The target was a transthyretin/hydroxyisourate hydrolase domain-containing protein from Alphaproteobacteria.

Target sequence: MTLKFTTHILNGTDGTHASGVGIELRNQAGGEPLFVGETDAGGRLQCEIASERVAADGRLELIISNGGFWLGREIPRSAPQVVEEMAIRMRIPERQGHYHAPVMLSPNSFSCWWSA

Starting nanobody, numbered sequentially: QVQLAESGGGLVQAGGSLRLSCAASGRTDSILLMGWFRQAPGKERDFVAGIIFFNGRTYYADSVKGRFTITRDNYKNTLYLQMDSLKPEDTAVYYCKGVERIDGSTDQEDVWGQGTLVTVSS

This is the structural model for those sequences.
């Protein structure tokens, strides 16, 4: 059995796809990360994880490397970059199936929602 | 494709230290994650430590936390595992693993080294 995780990340400053955004998915309890990757040219990422690697309590953490994405970009703003990463701690009801977490990024804010 | 070569294994007394090296060559710009695994005789390959390339975050197995330190030298494309306070139960073949991005894709591929033997005598 597998857990499929997908995301689509948009750049909230201009409505384009957020390519090259670092993503980590891990068990909250620790150990080897379940997945580490970067979004493609379309701002998308998908992975499949063997269900036995997912902790029995379903407690996961999704980490989005926000500061890394904005590093070196030239965008108008009045405040320094402060938010280096976003971490979303969750408990999934089943260690299998498909979970989709779209994200809208801005330099110091974000929105994310969970879709199954 | 990335190629990995481990070195630094050997025989050491309990309480001693070793430093393992893993030299990466080839398309090293594609590496997302590198780490160390170990396999004792008759057992499965177990995670030891890892480092994520884009943010430098490190991960450790509970059994080695506080005793082992993973680091990376970007100039030499080399991953290190400093192993302190070694115990006989750390005896294993240690493997370097890399995870690399496939060009034009979100697909990834695992790459393994050949392994280096660490023996910790009591």
């Amino acid at each position: 059995m597998t857990l499929k995780f997908t995301t689509h990340i948009l750049n909230g400053t201009d409505g384009t796809h957020a390519s090259g955004v670092g993503i980590e998915l891990r068990n909250q309890a620790g150990g080897e990360p379940l997945f580490v990757g970067e979004t493609d040219a379309g701002g998308r990422l998908q992975c499949e994880i063997a269900s036995e690697r997912v902790a029995a309590d379903g407690r996961l953490e999704l980490i989005i490397s926000n500061g890394g994405f904005w590093l070196g970009r030239e965008i108008p703003r009045s405040a320094p970059q402060v938010v280096e990463e976003m971490a979303i701690r969750m408990r999934i009801p089943e260690r299998q199936g498909h979970y989709h977490a779209p994200v809208m990024l801005s330099p110091n804010s974000f929105s994310c929602w969970w879709s199954a | 494709q990335v190629q990995l070569a481990e070195s630094g294994g050997g025989l050491v007394q309990a309480g001693g230290s070793l430093r393992l090296s893993c030299a990466a060559s080839g398309r090293t710009d594609s590496i997302l994650l590198m780490g160390w695994f170990r396999q004792a005789p008759g057992k499965e390959r177990d995670f030891v430590a890892g480092i994520i390339f884009f943010n430098g975050r490190t991960y450790y197995a509970d059994s080695v936390k506080g005793r082992f330190t993973i680091t990376r030298d970007n100039y030499k494309n080399t991953l290190y595992l400093q192993m302190d306070s070694l115990k006989p139960e750390d005896t294993a073949v240690y493997y370097c693993k890399g995870v690399e991005r496939i060009d034009g894709s979100t697909d990834q591929e695992d790459v393994w080294g050949q392994g280096t033997l660490v023996t910790v005598s009591s």

Every structure and binding outcome here came from computational prediction, not measurement.

## Variant 1

With L32I and L33Y in CDR1 and F54L in CDR2, predicted binding improved over the start. Y33 lay against target E32 and P33, where leucine had only grazed V36, while positions 32 and 54 loosened their contacts. The tyrosine's longer reach plausibly outweighed those losses, though no swap was isolated. This variant became the incumbent.

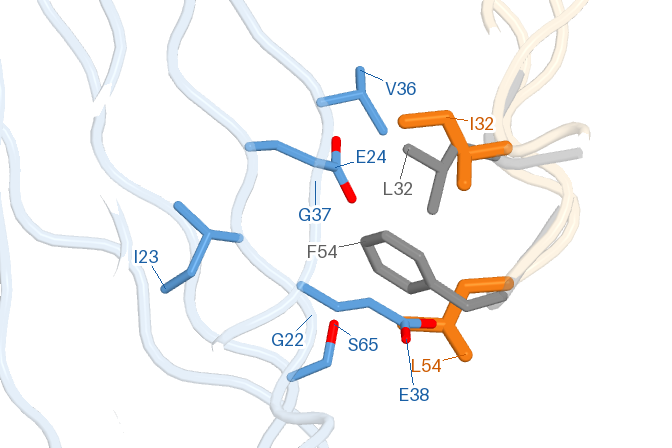
F54L and L32I near target G22, V36, G37 and E38, with old side chains gray, new ones orange and target residues blue. The close-ups each come from a single predicted structure, whose polar contacts are dashed; the text goes by what most predictions agree on, which may be fewer bonds.

## Variant 2

Introducing Y33F, I52M and T106I sharply lowered predicted affinity. The incumbent's Y33 had met target E32 and P33, I52 had covered E24 and V36, and CDR3's T106 had brushed Q46. The variant could not be placed reliably, so contacts offered no explanation.

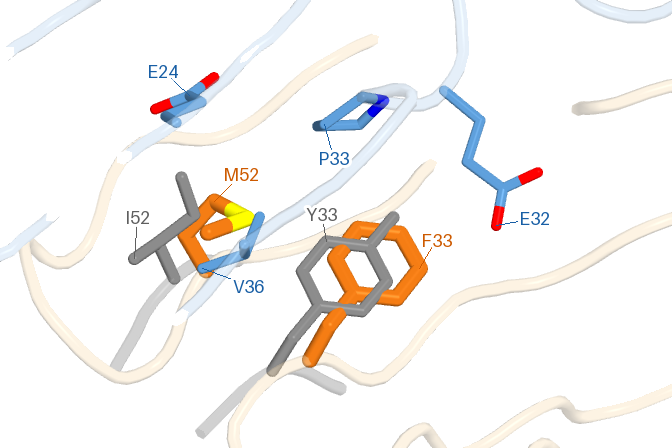
Y33F and I52M near target E24, E32, P33 and V36.

## Variant 3

The predicted affinity conferred by I32L, L54S and S105T roughly equaled the incumbent's. Position 32 still skimmed target V36, position 54 lost its faint contacts with G22 and E38, and position 105 stayed unengaged. Leucine at 54 had apparently contributed little. The incumbent stayed.

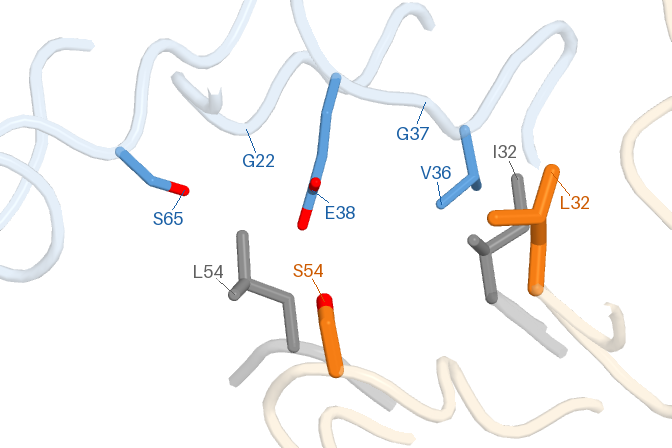
I32L and L54S near target G22, V36, G37 and E38.

## Variant 4

Following N55Y, Y59F and S105L, the binder was predicted to hold less tightly. Y55 preserved a hydrogen bond to target E24 and added contact with S65, and L105 reached D40. However, F59 lacked the hydroxyl that had bonded to E24, and binder R57 sat close to the like-charged target R26. Either could have offset the new contacts.

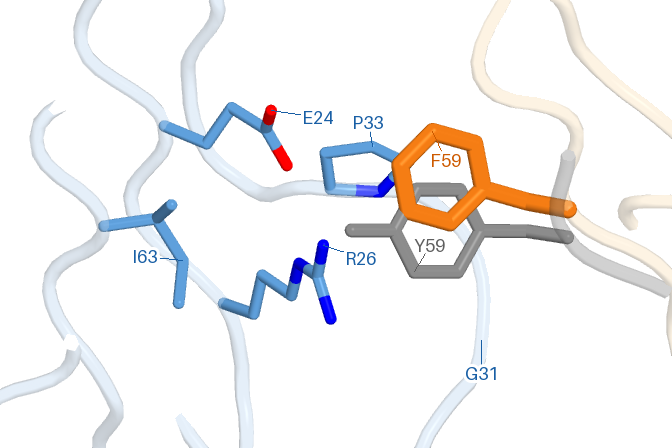
Y59F near target E24, R26 and P33.

## Variant 5

With N55T and K97R applied, modelled binding was reduced. In CDR3, arginine retained lysine's salt bridge to target E32. T55 gave up asparagine's hydrogen bond and only brushed E24 and S65, making the shorter threonine the likelier cause.

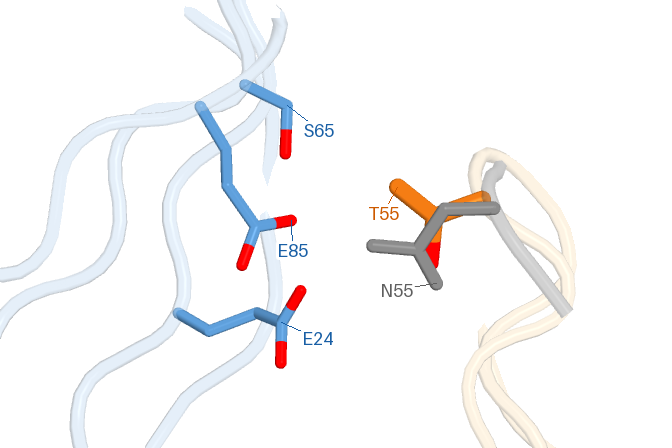
N55T near target E24, S65 and E85.

## Variant 6

With I32L and I52V, predicted binding improved. L32 lightly touched target E38 as well as V36 and G37, and the smaller V52 kept isoleucine's contacts with E24 and V36. Binder Y33 gained contact with V36 and N55 a hydrogen bond to S65, suggesting that the loops had settled closer. Both swaps entered the new incumbent.

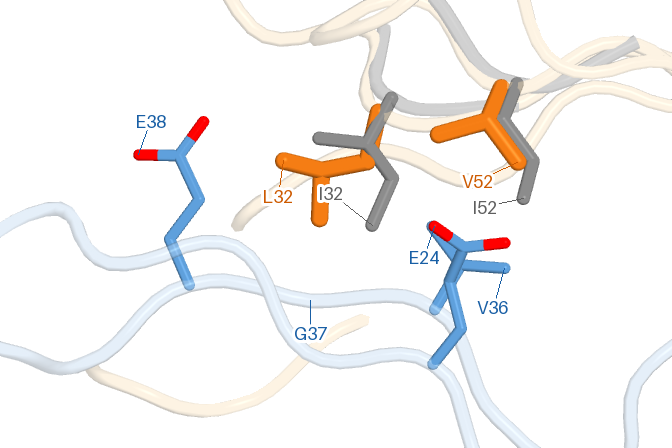
I52V and I32L near target E24, V36, G37 and E38.

## Variant 7

Introducing M34E, N55Y and Q108V greatly lowered predicted affinity. Y55 rested against target S65 without asparagine's hydrogen bonds to E24 and S65, and V108 lost glutamine's bond to the V36 backbone. Position 34 stayed off the target, but it usually points into a nanobody's core, where a charge could have disturbed the fold.

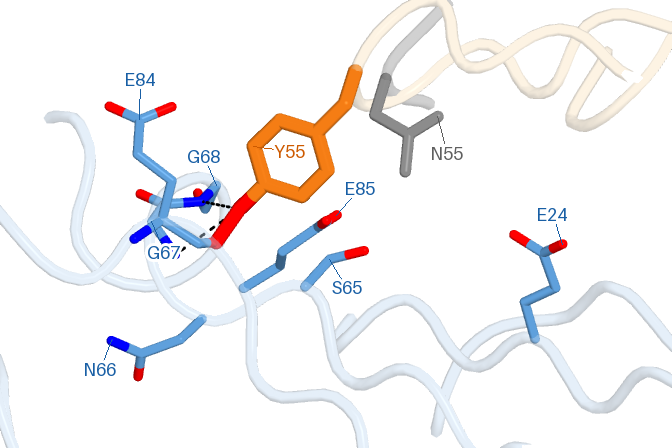
N55Y near target E24, S65 and E85.

## Variant 8

The predicted affinity conferred by V52N and K97Y trailed the incumbent's badly. N52 kept contact with target V36 and hydrogen-bonded to E24, but neutral Y97 could not replace lysine's salt bridge to E32. Binder Y33 also lost contact with E32, and N55 its bond to S65. The missing charge pair probably mattered.

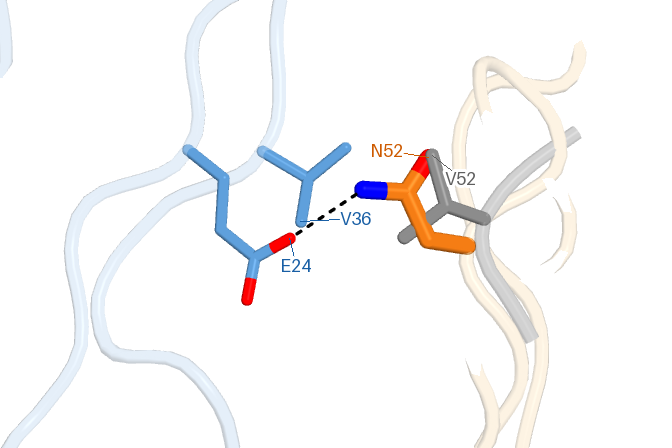
V52N near target E24 and V36.

## Variant 9

Following N55M and R57F in CDR2, the binder was expected to hold less tightly. M55 spread over target G22, I23, E24, I63 and S65, and F57 lay against I63 and E85. Gone were N55's hydrogen bonds and R57's salt bridges to E24 and E85. Nonpolar coverage seemed a poor substitute beside these carboxylates.

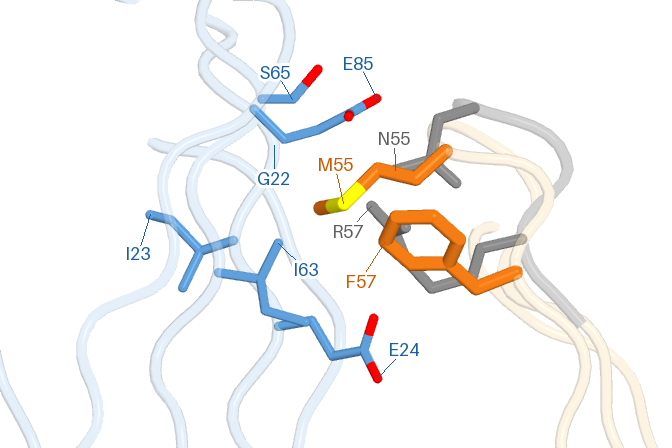
N55M and R57F near target E24, I63, S65 and E85.

## Variant 10

With Y33V, R57Y and K97I applied, predicted binding was greatly reduced. No dependable complex emerged, so new contacts could not be read. The swaps removed the ring over target P33 and the positive partners of E24, E85 and E32, a plausible combined cause.

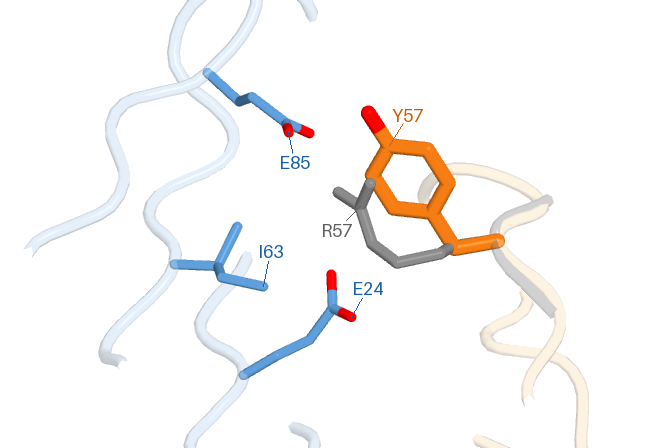
R57Y near target E24, I63 and E85, with the variant laid onto the incumbent's pose.

## Variant 11

With V52L, L54S and R57L, predicted binding weakened severely, and the binder's placement was uncertain. L54S had been tolerated in variant 3. Suspicion therefore fell on R57L, which removed the charge facing target E24 and E85, or on the extra bulk of V52L beside V36.

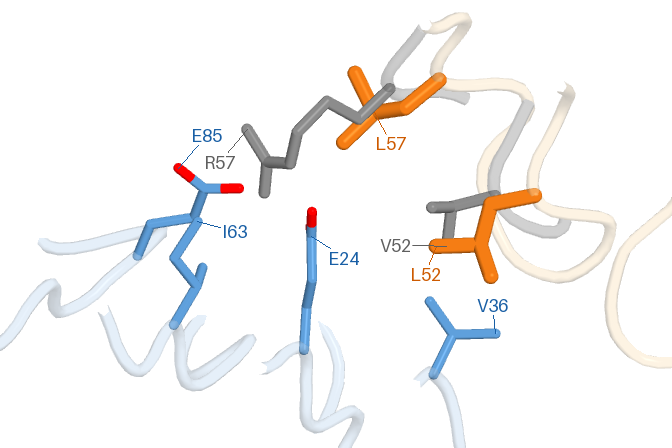
R57L and V52L near target E24, V36 and E85.

## Variant 12

Introducing Y33F, R57T and T106K lowered predicted affinity steeply. F33 still met target E32 and P33 but no longer V36. T57 made no lasting contact, and binder N55 lost its bond to E24. K106 turned threonine's contact with target D40 into a salt bridge, which evidently could not compensate.

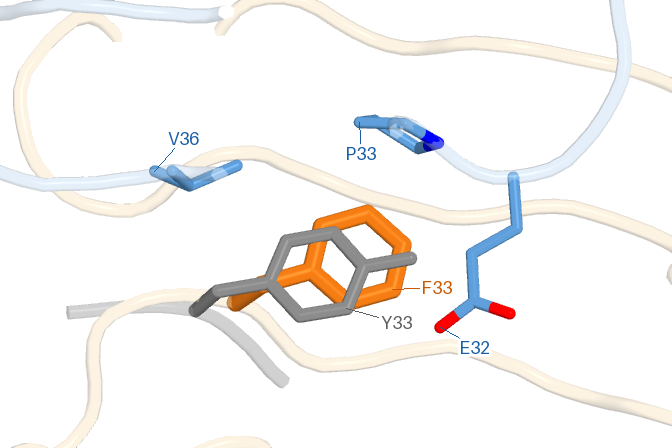
Y33F near target E32, P33 and V36.

## Variant 13

The predicted affinity conferred by Y33M and R57N fell below the incumbent's. M33 kept tyrosine's contacts with target E32, P33 and V36. N57 hydrogen-bonded to E85 but could not reproduce arginine's salt bridges, and binder T106 left D40. The lost charge was again the likelier explanation.

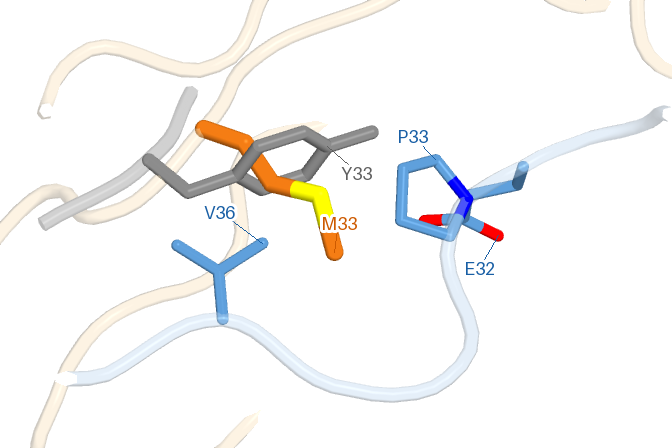
Y33M near target E32, P33 and V36.

## Variant 14

Following Y33I, L54P and R57G, the binder was predicted to hold far less tightly. No credible pose remained to explain why. The swaps took away the ring beside target P33 and the charge beside E24 and E85, while proline and glycine could have reshaped CDR2.

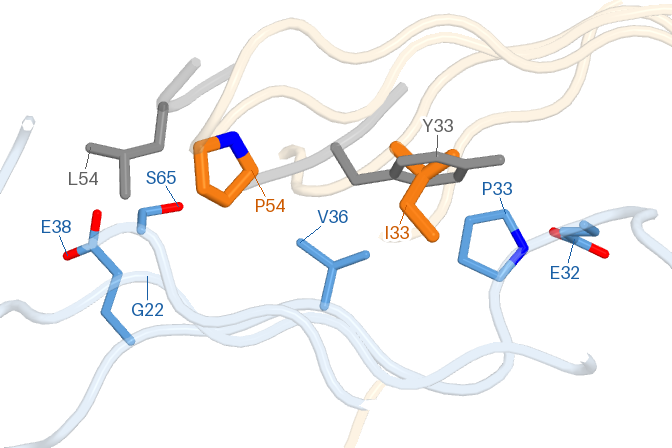
Y33I and L54P near target G22, E32, P33 and V36.

## Variant 15

With R101K, I102L and Q108V applied in CDR3, modelled binding was reduced. K101 kept the salt bridge to target E38, and position 102 stayed unengaged. V108 lost the bond to the V36 backbone and only grazed F35 and V36. Binder N55 also lost its bonds to E24 and S65, hinting at a shift across the interface.

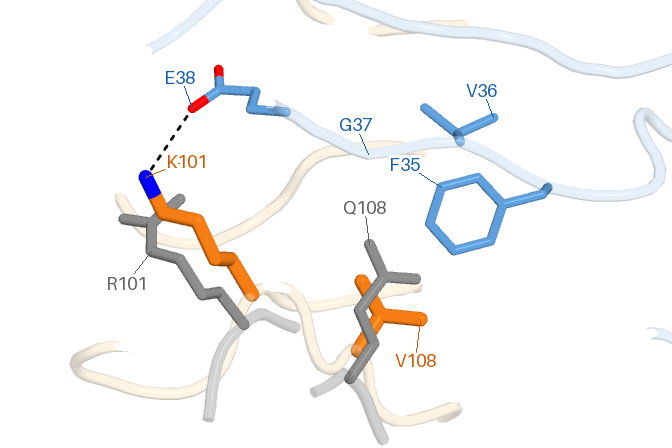
Q108V and R101K near target F35, V36 and E38.

## Variant 16

With L54M, T106S and Q108V, predicted binding improved. Flexible M54 lay across target G22, I23, E24 and S65, a patch leucine had only skimmed. S106 exchanged contact with D40 for contact with L45 and a hydrogen bond to the Q46 backbone. V108 held F35 without glutamine's backbone bond, and binder N55 lost its bond to S65. Since Q108V had also appeared in weaker variants, the gain more likely came from M54, S106 or both. All three swaps were kept.

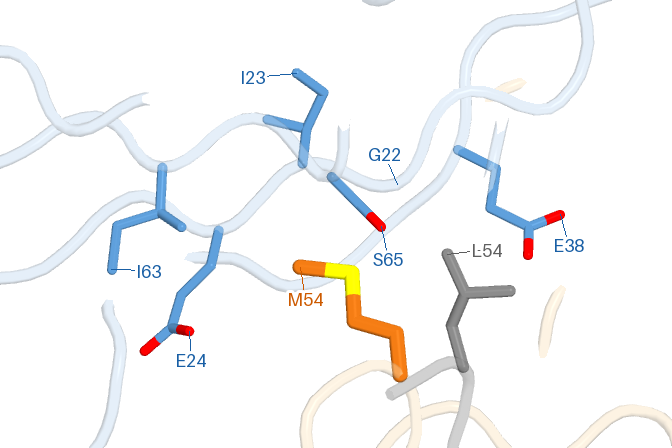
L54M near target G22, I23, E24 and S65.

## What the predictions favored

Variant 16 was the best overall, with a confidently modelled interface and far better predicted binding than the start. Its net changes were L33Y, I52V, F54M, T106S and Q108V.

Final sequence: QVQLAESGGGLVQAGGSLRLSCAASGRTDSILYMGWFRQAPGKERDFVAGIVFMNGRTYYADSVKGRFTITRDNYKNTLYLQMDSLKPEDTAVYYCKGVERIDGSSDVEDVWGQGTLVTVSS

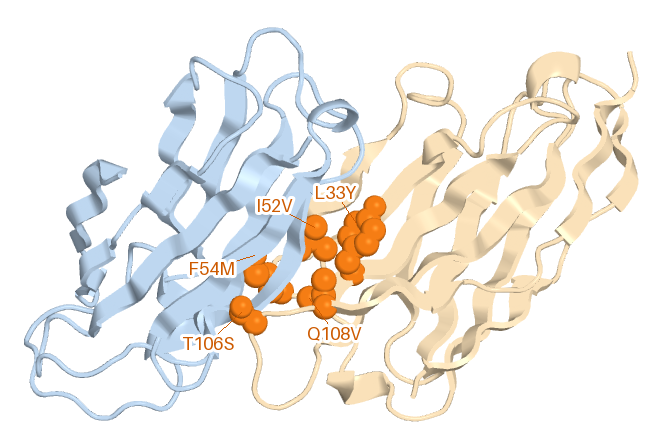
The whole final complex, with the target pale blue, the binder pale orange and side chains differing from the start as orange spheres.

The predictions favored positive or hydrogen-bonding partners for the target's glutamates: binder R57 for E85, K97 for E32, R101 for E38, and N55 and Y59 for E24. Y33 both hydrogen-bonded to target E32 and covered P33 and V36.

Nonpolar side chains suited the ground between these charges: binder L32 and a compact V52 around target V36, M54 over G22 and I23, V108 against F35, and the untested framework residues F37 and F47 beside E32. A small hydroxyl at binder position 106 suited the target's Q46 backbone.

The predictions argued against neutralizing binder R57 or K97, replacing N55 or Y33, or removing Y59's hydroxyl. Every variant that did so fared worse, although each carried other swaps. Extra nonpolar contact looked most useful where it left this polar network largely intact.